# Fitting a helical minibinder to a bacterial Aha1-like domain

An exposed β-sheet poses an awkward chemical problem: greasy and charged side chains lie side by side, and covering the former can strip water from the latter. The target here, a bacterial Activator of Hsp90 ATPase homologue 1/2-like C-terminal domain-containing protein, presented such a surface.

Target sequence: MLKIVEQSVHLPAGPDALYRMYLNPHEHAAITGSPVVRIAPEVGAEFWAFDGRIHGRILALSAGRQIVQSWRSFEWRPEDLDGTLVLVFSPDAGGGRIESCLVNAPDHLYEKLAANWPMRYWDPWRAYLSR

Starting 79-residue binder: MSEKEKLEEAIAEAVAKAALVELNNKRAKKFAWKIVDFAIEDGNKSALKGYAKQLRKLYKKHGNEKVKALLDKVEEALK

A model of the two together, with the target as the first chain:
């Protein structure tokens, strides 16, 4: 069965800033605690993070509004389809909102993937922005 | 096939996968629609042609009204 991990979060920065931070390898690394992040604001760019546990490629960009990328972890089987991660950025009172959708999440990893987004992204990002 | 064409096909497949999920999940936030909307706003006809091709395949297989509505939107934008 196909699974979706779909989340929505408010963060205290405007959508343009949130978009740029995600695509900036140094800020992305600082936010998540990943020692190194490979990412760039270009379609076709590699995404690589968490010591290679996560990798993918930027598929589409709409500046300040949307990022579409492929996404998979080392826990995907080689025959599993890549996940597709969609991030949509919009204004939200006092900052911005990110709406995320990970399509093709493997069924047995659903709970872990859903828990990992707040733990690795949303909560640390909020803390980063409050410093 | 060029790297650009490979990426456009990957995006088109992603749109089709999102639309398929929306068939069976009332909570889905219509991410396929957002992808299409941004392609229309950006004037990306090459991407829209790919989306139409994949959505036609999906509609032929399932016949779903939501898939048809999204396909119609893409095809209107291509006129």
């Amino acid at each position: 069965m196909l699974k979706i991990v779909e989340q929505s979060v408010h963060l205290p920065a405007g959508p343009d800033a949130l978009y740029r931070m995600y695509l900036n390898p140094h800020e992305h690394a600082a936010i998540t605690g990943s020692p190194v992040v490979r990412i760039a604001p270009e379609v076709g760019a590699e995404f690589w993070a968490f010591d290679g546990r996560i990798h993918g490629r930027i598929l589409a960009l709409s500046a300040g509004r949307q990022i579409v990328q492929s996404w998979r972890s080392f826990e995907w089987r080689p025959e599993d389809l890549d996940g597709t991660l969609v991030l949509v950025f919009s204004p939200d009172a006092g900052g911005g909102r990110i709406e995320s959708c990970l399509v093709n999440a493997p069924d047995h990893l659903y709970e872990k993937l859903a828990a990992n987004w707040p733990m690795r992204y949303w909560d640390p990002w909020r803390a980063y922005l409050s410093r | 096939m060029s790297e650009k064409e490979k990426l456009e096909e990957a995006i088109a497949e992603a749109v089709a996968k999102a639309a398929l999920v929306e068939l069976n999940n009332k909570r889905a936030k219509k991410f396929a629609w957002k992808i299409v909307d941004f392609a229309i706003e950006d004037g990306n006809k090459s991407a829209l042609k790919g989306y139409a091709k994949q959505l036609r395949k999906l509609y032929k297989k399932h016949g779903n009204e939501k898939v048809k509505a999204l396909l119609d939107k893409v095809e209107e934008a291509l006129k």

Nothing was measured in a lab; every structure and outcome was computed. Each step altered the best design so far, called the parent sequence. All substitutions were in the binder.

## Step 1: D to W at position 42

The starting design had no reliable placement on the target, so D42, in helix 2, had no known partners. The predicted effect of tryptophan on binding was negative. The variant could not be placed either, leaving the loss unexplained, and it was dropped.

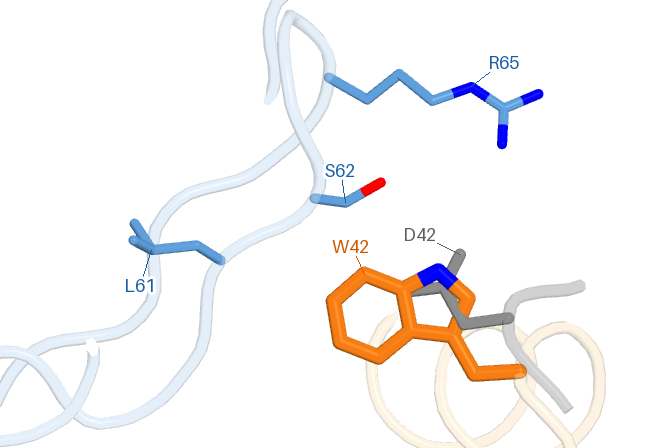
D (gray) to W (orange) at position 42, with target L61, S62 and R65 in blue. These views use one predicted model apiece and draw its polar contacts as dashes; the text counts only contacts that most of the models share.

## Step 2: A to H at position 28, D to I at position 42

Both residues lay in helix 2, their contacts unknown. With these substitutions, the modelled complex weakened, and the pair was discarded. Placement remained uncertain, and neither change could be blamed alone.

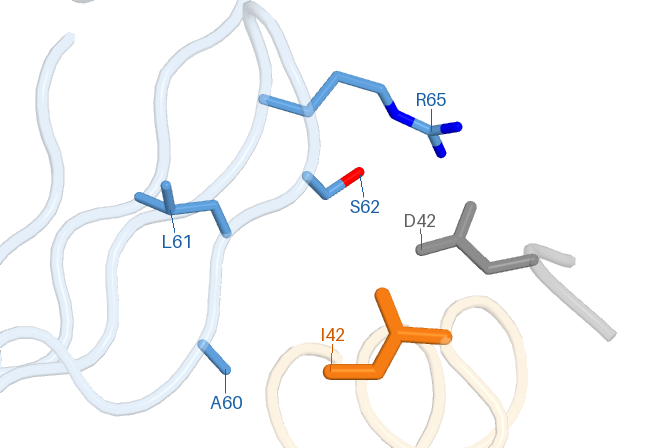
D to I at position 42, with target A60, L61, S62 and R65.

## Step 3: R to A at position 27, F to D at position 31

Neither R27, in a loop, nor F31, in helix 2, had assignable contacts. The variant was predicted to bind worse and was set aside. It lost a positive charge and traded an aromatic ring for an acid, but no trustworthy structure showed which mattered.

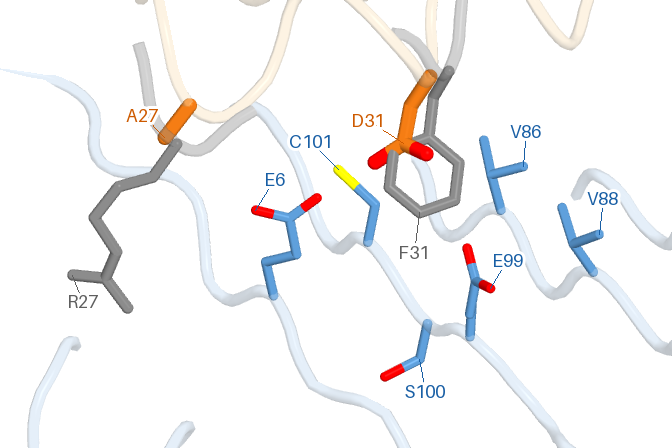
R to A at position 27 and F to D at position 31, with target E6, V86, V88 and E99.

## Step 4: K to M at position 34, F to Q at position 38

These substitutions removed a charge and a ring from helix 2, whose partners were undefined. Expected binding stayed about flat, and the parent sequence stood. No dependable binding geometry emerged.

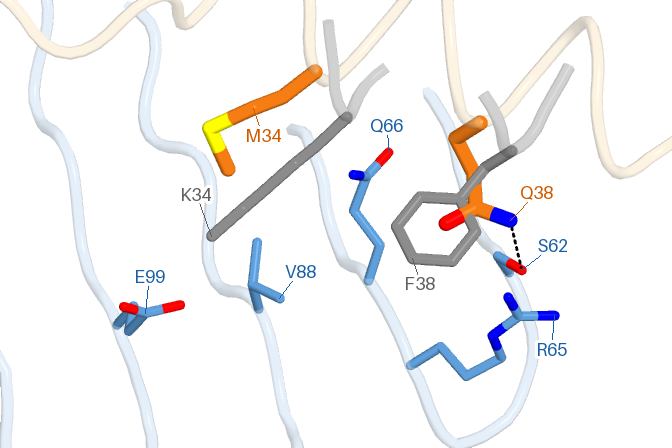
K to M at position 34 and F to Q at position 38, with target R65, Q66 and V88.

## Step 5: F to L at position 31, E to R at position 41

Again in helix 2, with no contacts established, a hydrophobic side chain shrank and a charge was reversed. The calculation suggested lower affinity than before, so neither substitution was kept. The interface was too uncertain to supply a reason.

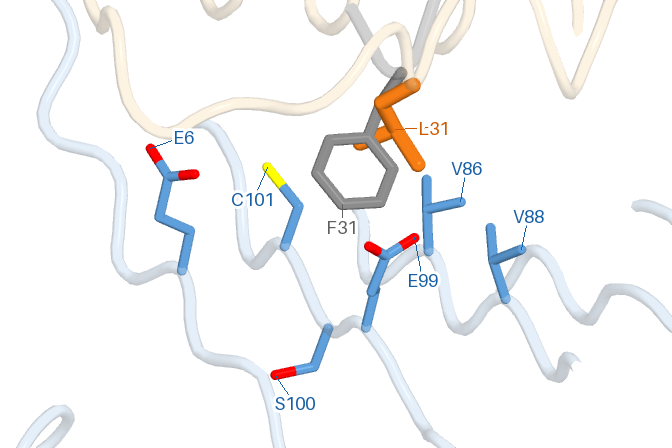
F to L at position 31, with target E6, V86, V88 and C101.

## Step 6: N to Q at position 24, N to D at position 64

N24 sat in helix 1 and N64 in a loop, both without known partners. The substitutions made the modelled binder far stickier toward the target, and this variant became the parent sequence.

The binder could now be placed, yet neither Q24 nor D64 touched the target consistently. The benefit may have come through the binder's own shape, since glutamine suits helices better than asparagine and aspartate can stabilize turns. The two contributions could not be separated.

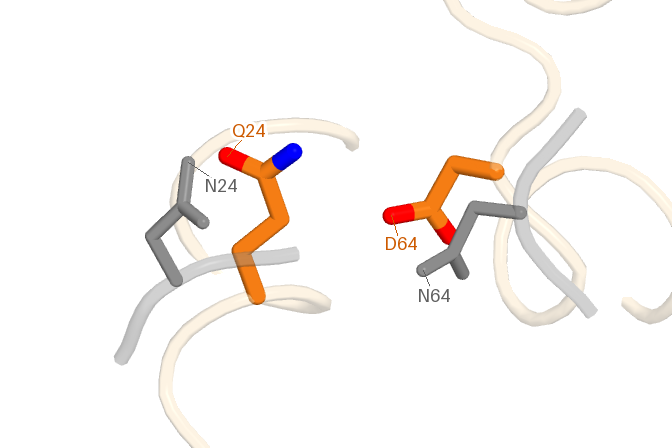
N to Q at position 24 and N to D at position 64, with the earlier binder superimposed on the new pose.

## Step 7: A to M at position 19, V to A at position 21

In helix 1, A19 had no regular target partner, while V21 rested against target L2 and V103. The predicted effect on binding was positive, and both substitutions were carried forward.

M19 made no lasting contact, and A21 only grazed target V103 and N104. Replacing a β-branched valine may have favored the helix or eased its fit, although methionine could also have contributed.

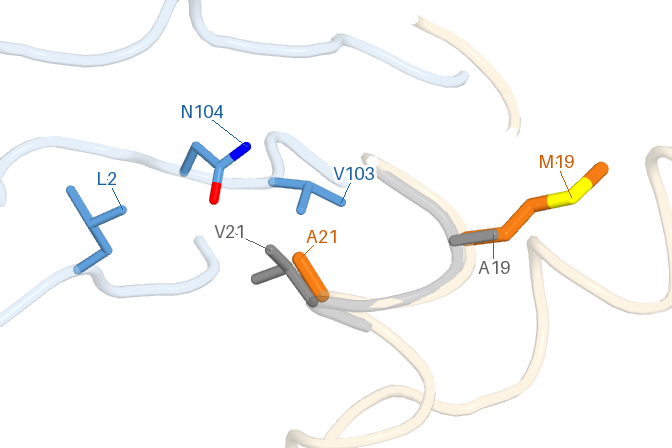
A to M at position 19 and V to A at position 21, with target L2, V103 and N104.

## Step 8: A to M at position 21, E to R at position 22

A21 lightly touched target V103 and N104, and its helix neighbor E22 leaned on target I4. After substitution, the computed complex held about as well as before, and the parent sequence stayed.

M21 had no stable contact, while R22 lay against target V103 and hydrogen-bonded to N104. Binder V15 and M19 gained packing, but binder L7, A14 and N25 lost some. The gains and losses probably offset each other.

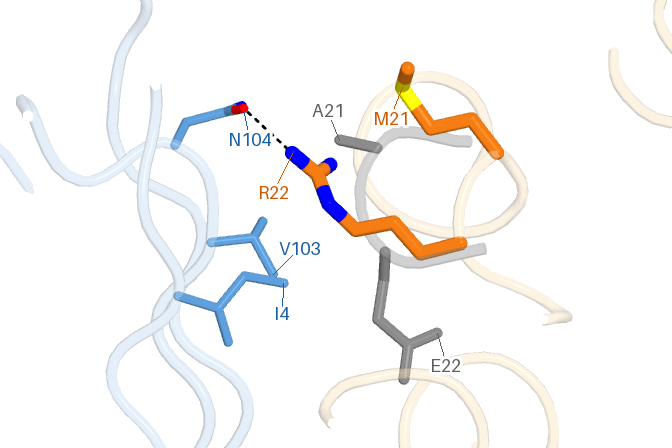
A to M at position 21 and E to R at position 22, with target I4, V103 and N104.

## Step 9: W to Y at position 33

W33, in helix 2, made no sustained target contact. The tyrosine variant was predicted to bind much the same and was not adopted. Y33 found no partner either, which likely explained the tolerance.

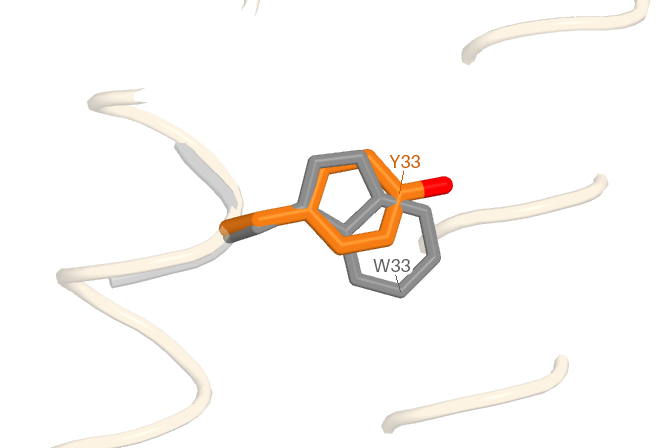
W to Y at position 33, with no target residue near enough to draw.

## Step 10: A to S at position 12

A12, in helix 1, did not regularly meet the target. With serine there, expected binding fell sharply, and the substitution was rejected.

S12 also lacked a steady partner, and a new contact between binder F31 and target S100 did not explain the drop. Serine, more polar and less helix-friendly than alanine, may have disturbed the binder's fold.

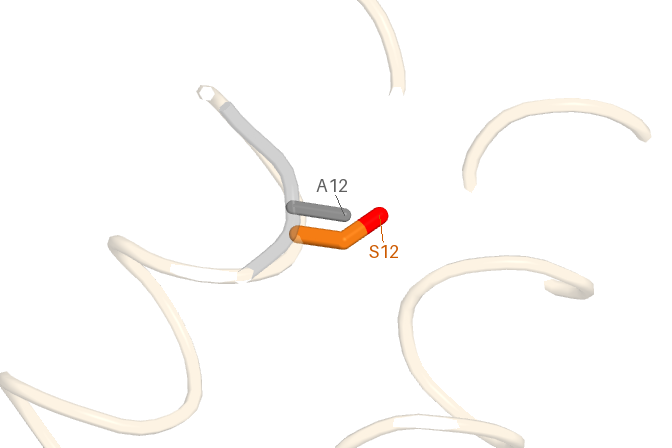
A to S at position 12, with the earlier binder superimposed on the new pose.

## Step 11: E to K at position 41

E41, in helix 2, formed a salt bridge with target R65. The calculation suggested that reversing its charge left affinity about where it was, and glutamate was retained.

K41 put a positive charge beside R65. Binder D42 also lost its bridge to R65, and binder K34 its packing against target V88. These interactions apparently contributed little overall, perhaps because water screened the charges.

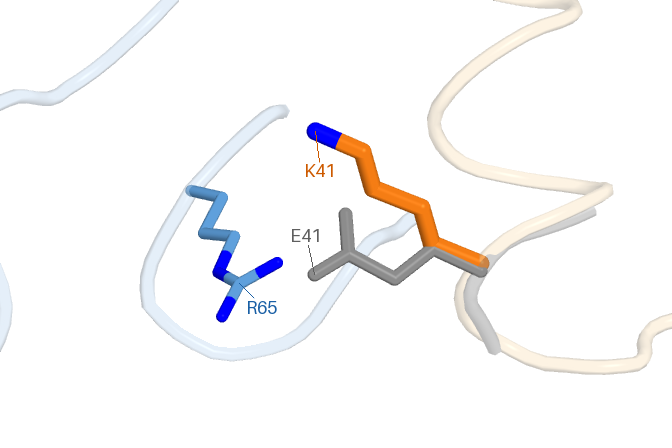
E to K at position 41, with target R65.

## Step 12: N to M at position 25

N25, in the loop after helix 1, nestled against target I4. Methionine made the modelled binder less sticky and was not kept.

M25 reached both K3 and I4 of the target, so broader contact was no guarantee of improvement. The short, polar asparagine may have supported the loop's shape better.

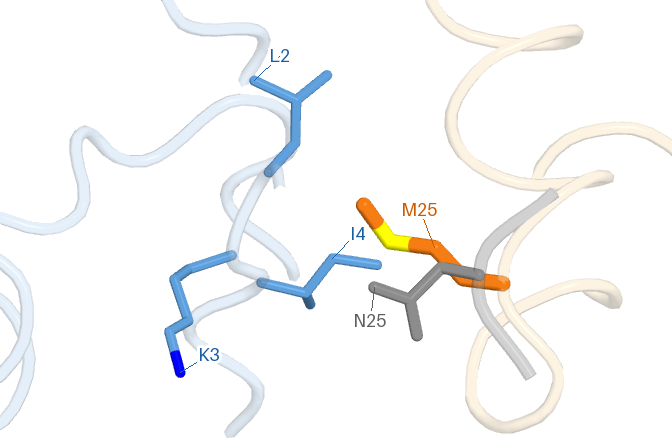
N to M at position 25, with target L2, K3 and I4.

## Step 13: E to A at position 22

E22, in helix 1, lay against target I4. Alanine had a positive effect on predicted binding and entered the parent sequence.

A22 just brushed target V103, while binder F31 gained packing against target E6. Removing a long, charged side chain from hydrophobic surroundings plausibly let the binder settle better. Arginine, also long and charged, had brought no gain in step 8, though it was not tested alone.

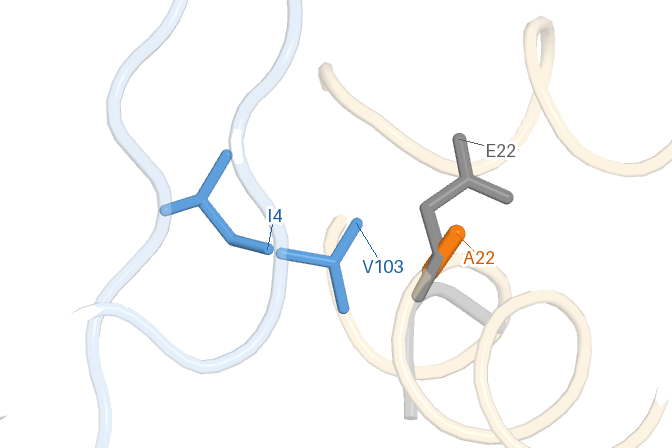
E to A at position 22, with target I4 and V103.

## Step 14: I to V at position 11, R to H at position 27

I11, in helix 1, pressed on target V43, R57 and L59, while loop residue R27 formed a salt bridge with target E6. The modelled complex remained about as strong with both substitutions, and neither was adopted.

V11 kept target V43 and L59, H27 scarcely reached E6, and binder A21 gained packing on target V103. The preserved hydrophobic contacts may have been sufficient.

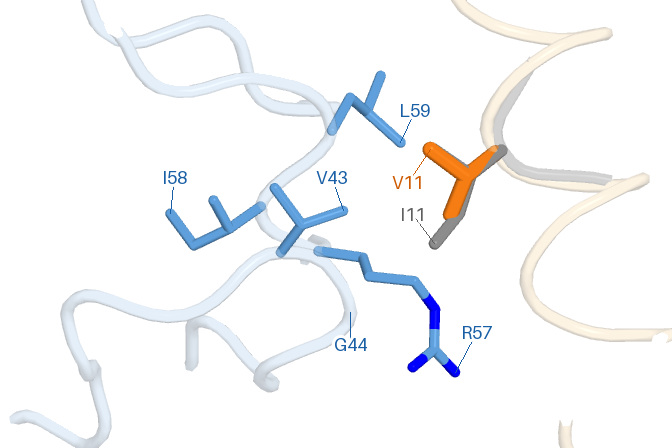
I to V at position 11, with target V43, R57 and L59.

## Step 15: K to Q at position 34

K34, in helix 2, lay across target V88. The glutamine variant was expected to bind about equally well, and lysine stayed. Q34 only skimmed target Q66 and V88, suggesting that neither the charge nor close packing was essential here.

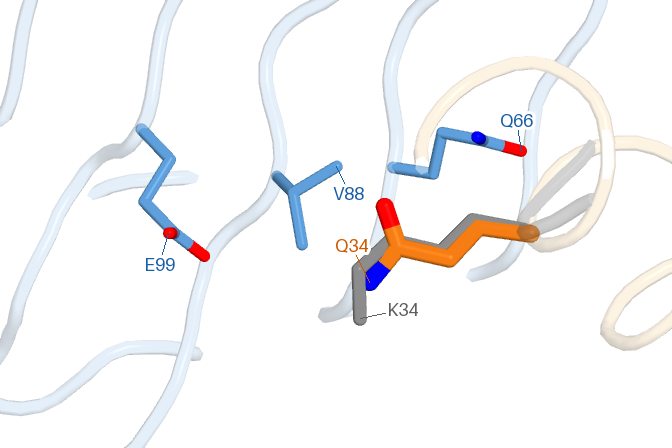
K to Q at position 34, with target Q66, V88 and E99.

## Step 16: Y to Q at position 51

Y51, in helix 3, made glancing contact with target A60. With glutamine, predicted binding stayed roughly level, leaving the parent sequence unchanged. Q51 had no persistent contact, so this position was probably peripheral.

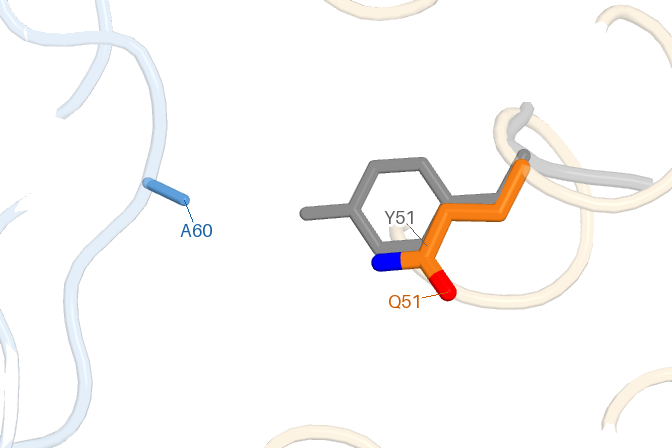
Y to Q at position 51, with target A60.

## The final design

The best design came from step 13: MSEKEKLEEAIAEAVAKAMLAALQNKRAKKFAWKIVDFAIEDGNKSALKGYAKQLRKLYKKHGDEKVKALLDKVEEALK

It carried the new residues M19, A21, A22, Q24 and D64. It had a confidently modelled interface and was predicted to bind far better than the start.

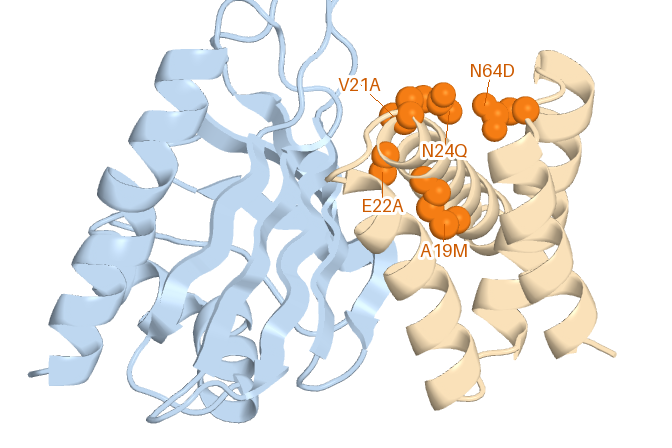
The final complex, with the target pale blue, the binder pale orange and side chains that differ from the start as orange spheres.

## What this target wanted from a binder

The predictions favored two helices laying hydrophobic side chains across the sheet. In helix 1, aliphatic I11, A14 and V15 gathered around target L59, flanked by L7 on target R57 and A18 on target T84. In helix 2, aromatic F31 and F38 spread over the surface around target V86 and V88, and I35 covered target V68. The case for those rings rested on their modelled contacts, since neither was changed alone.

Complementary charges accompanied this packing: binder R27 and K30 paired with target E6, K30 also with target E99, and binder E41 and D42 with target R65. The bridges from positions 27, 41 and 42 appeared dispensable.

Near target I4 and V103, the predictions favored alanine over glutamate at position 22 and asparagine over methionine at position 25. They supported M19 with A21, and Q24 with D64, only as pairs. They argued against adding bulk merely to gain contacts, and strongly against serine at position 12, where alanine mattered without steadily touching the target.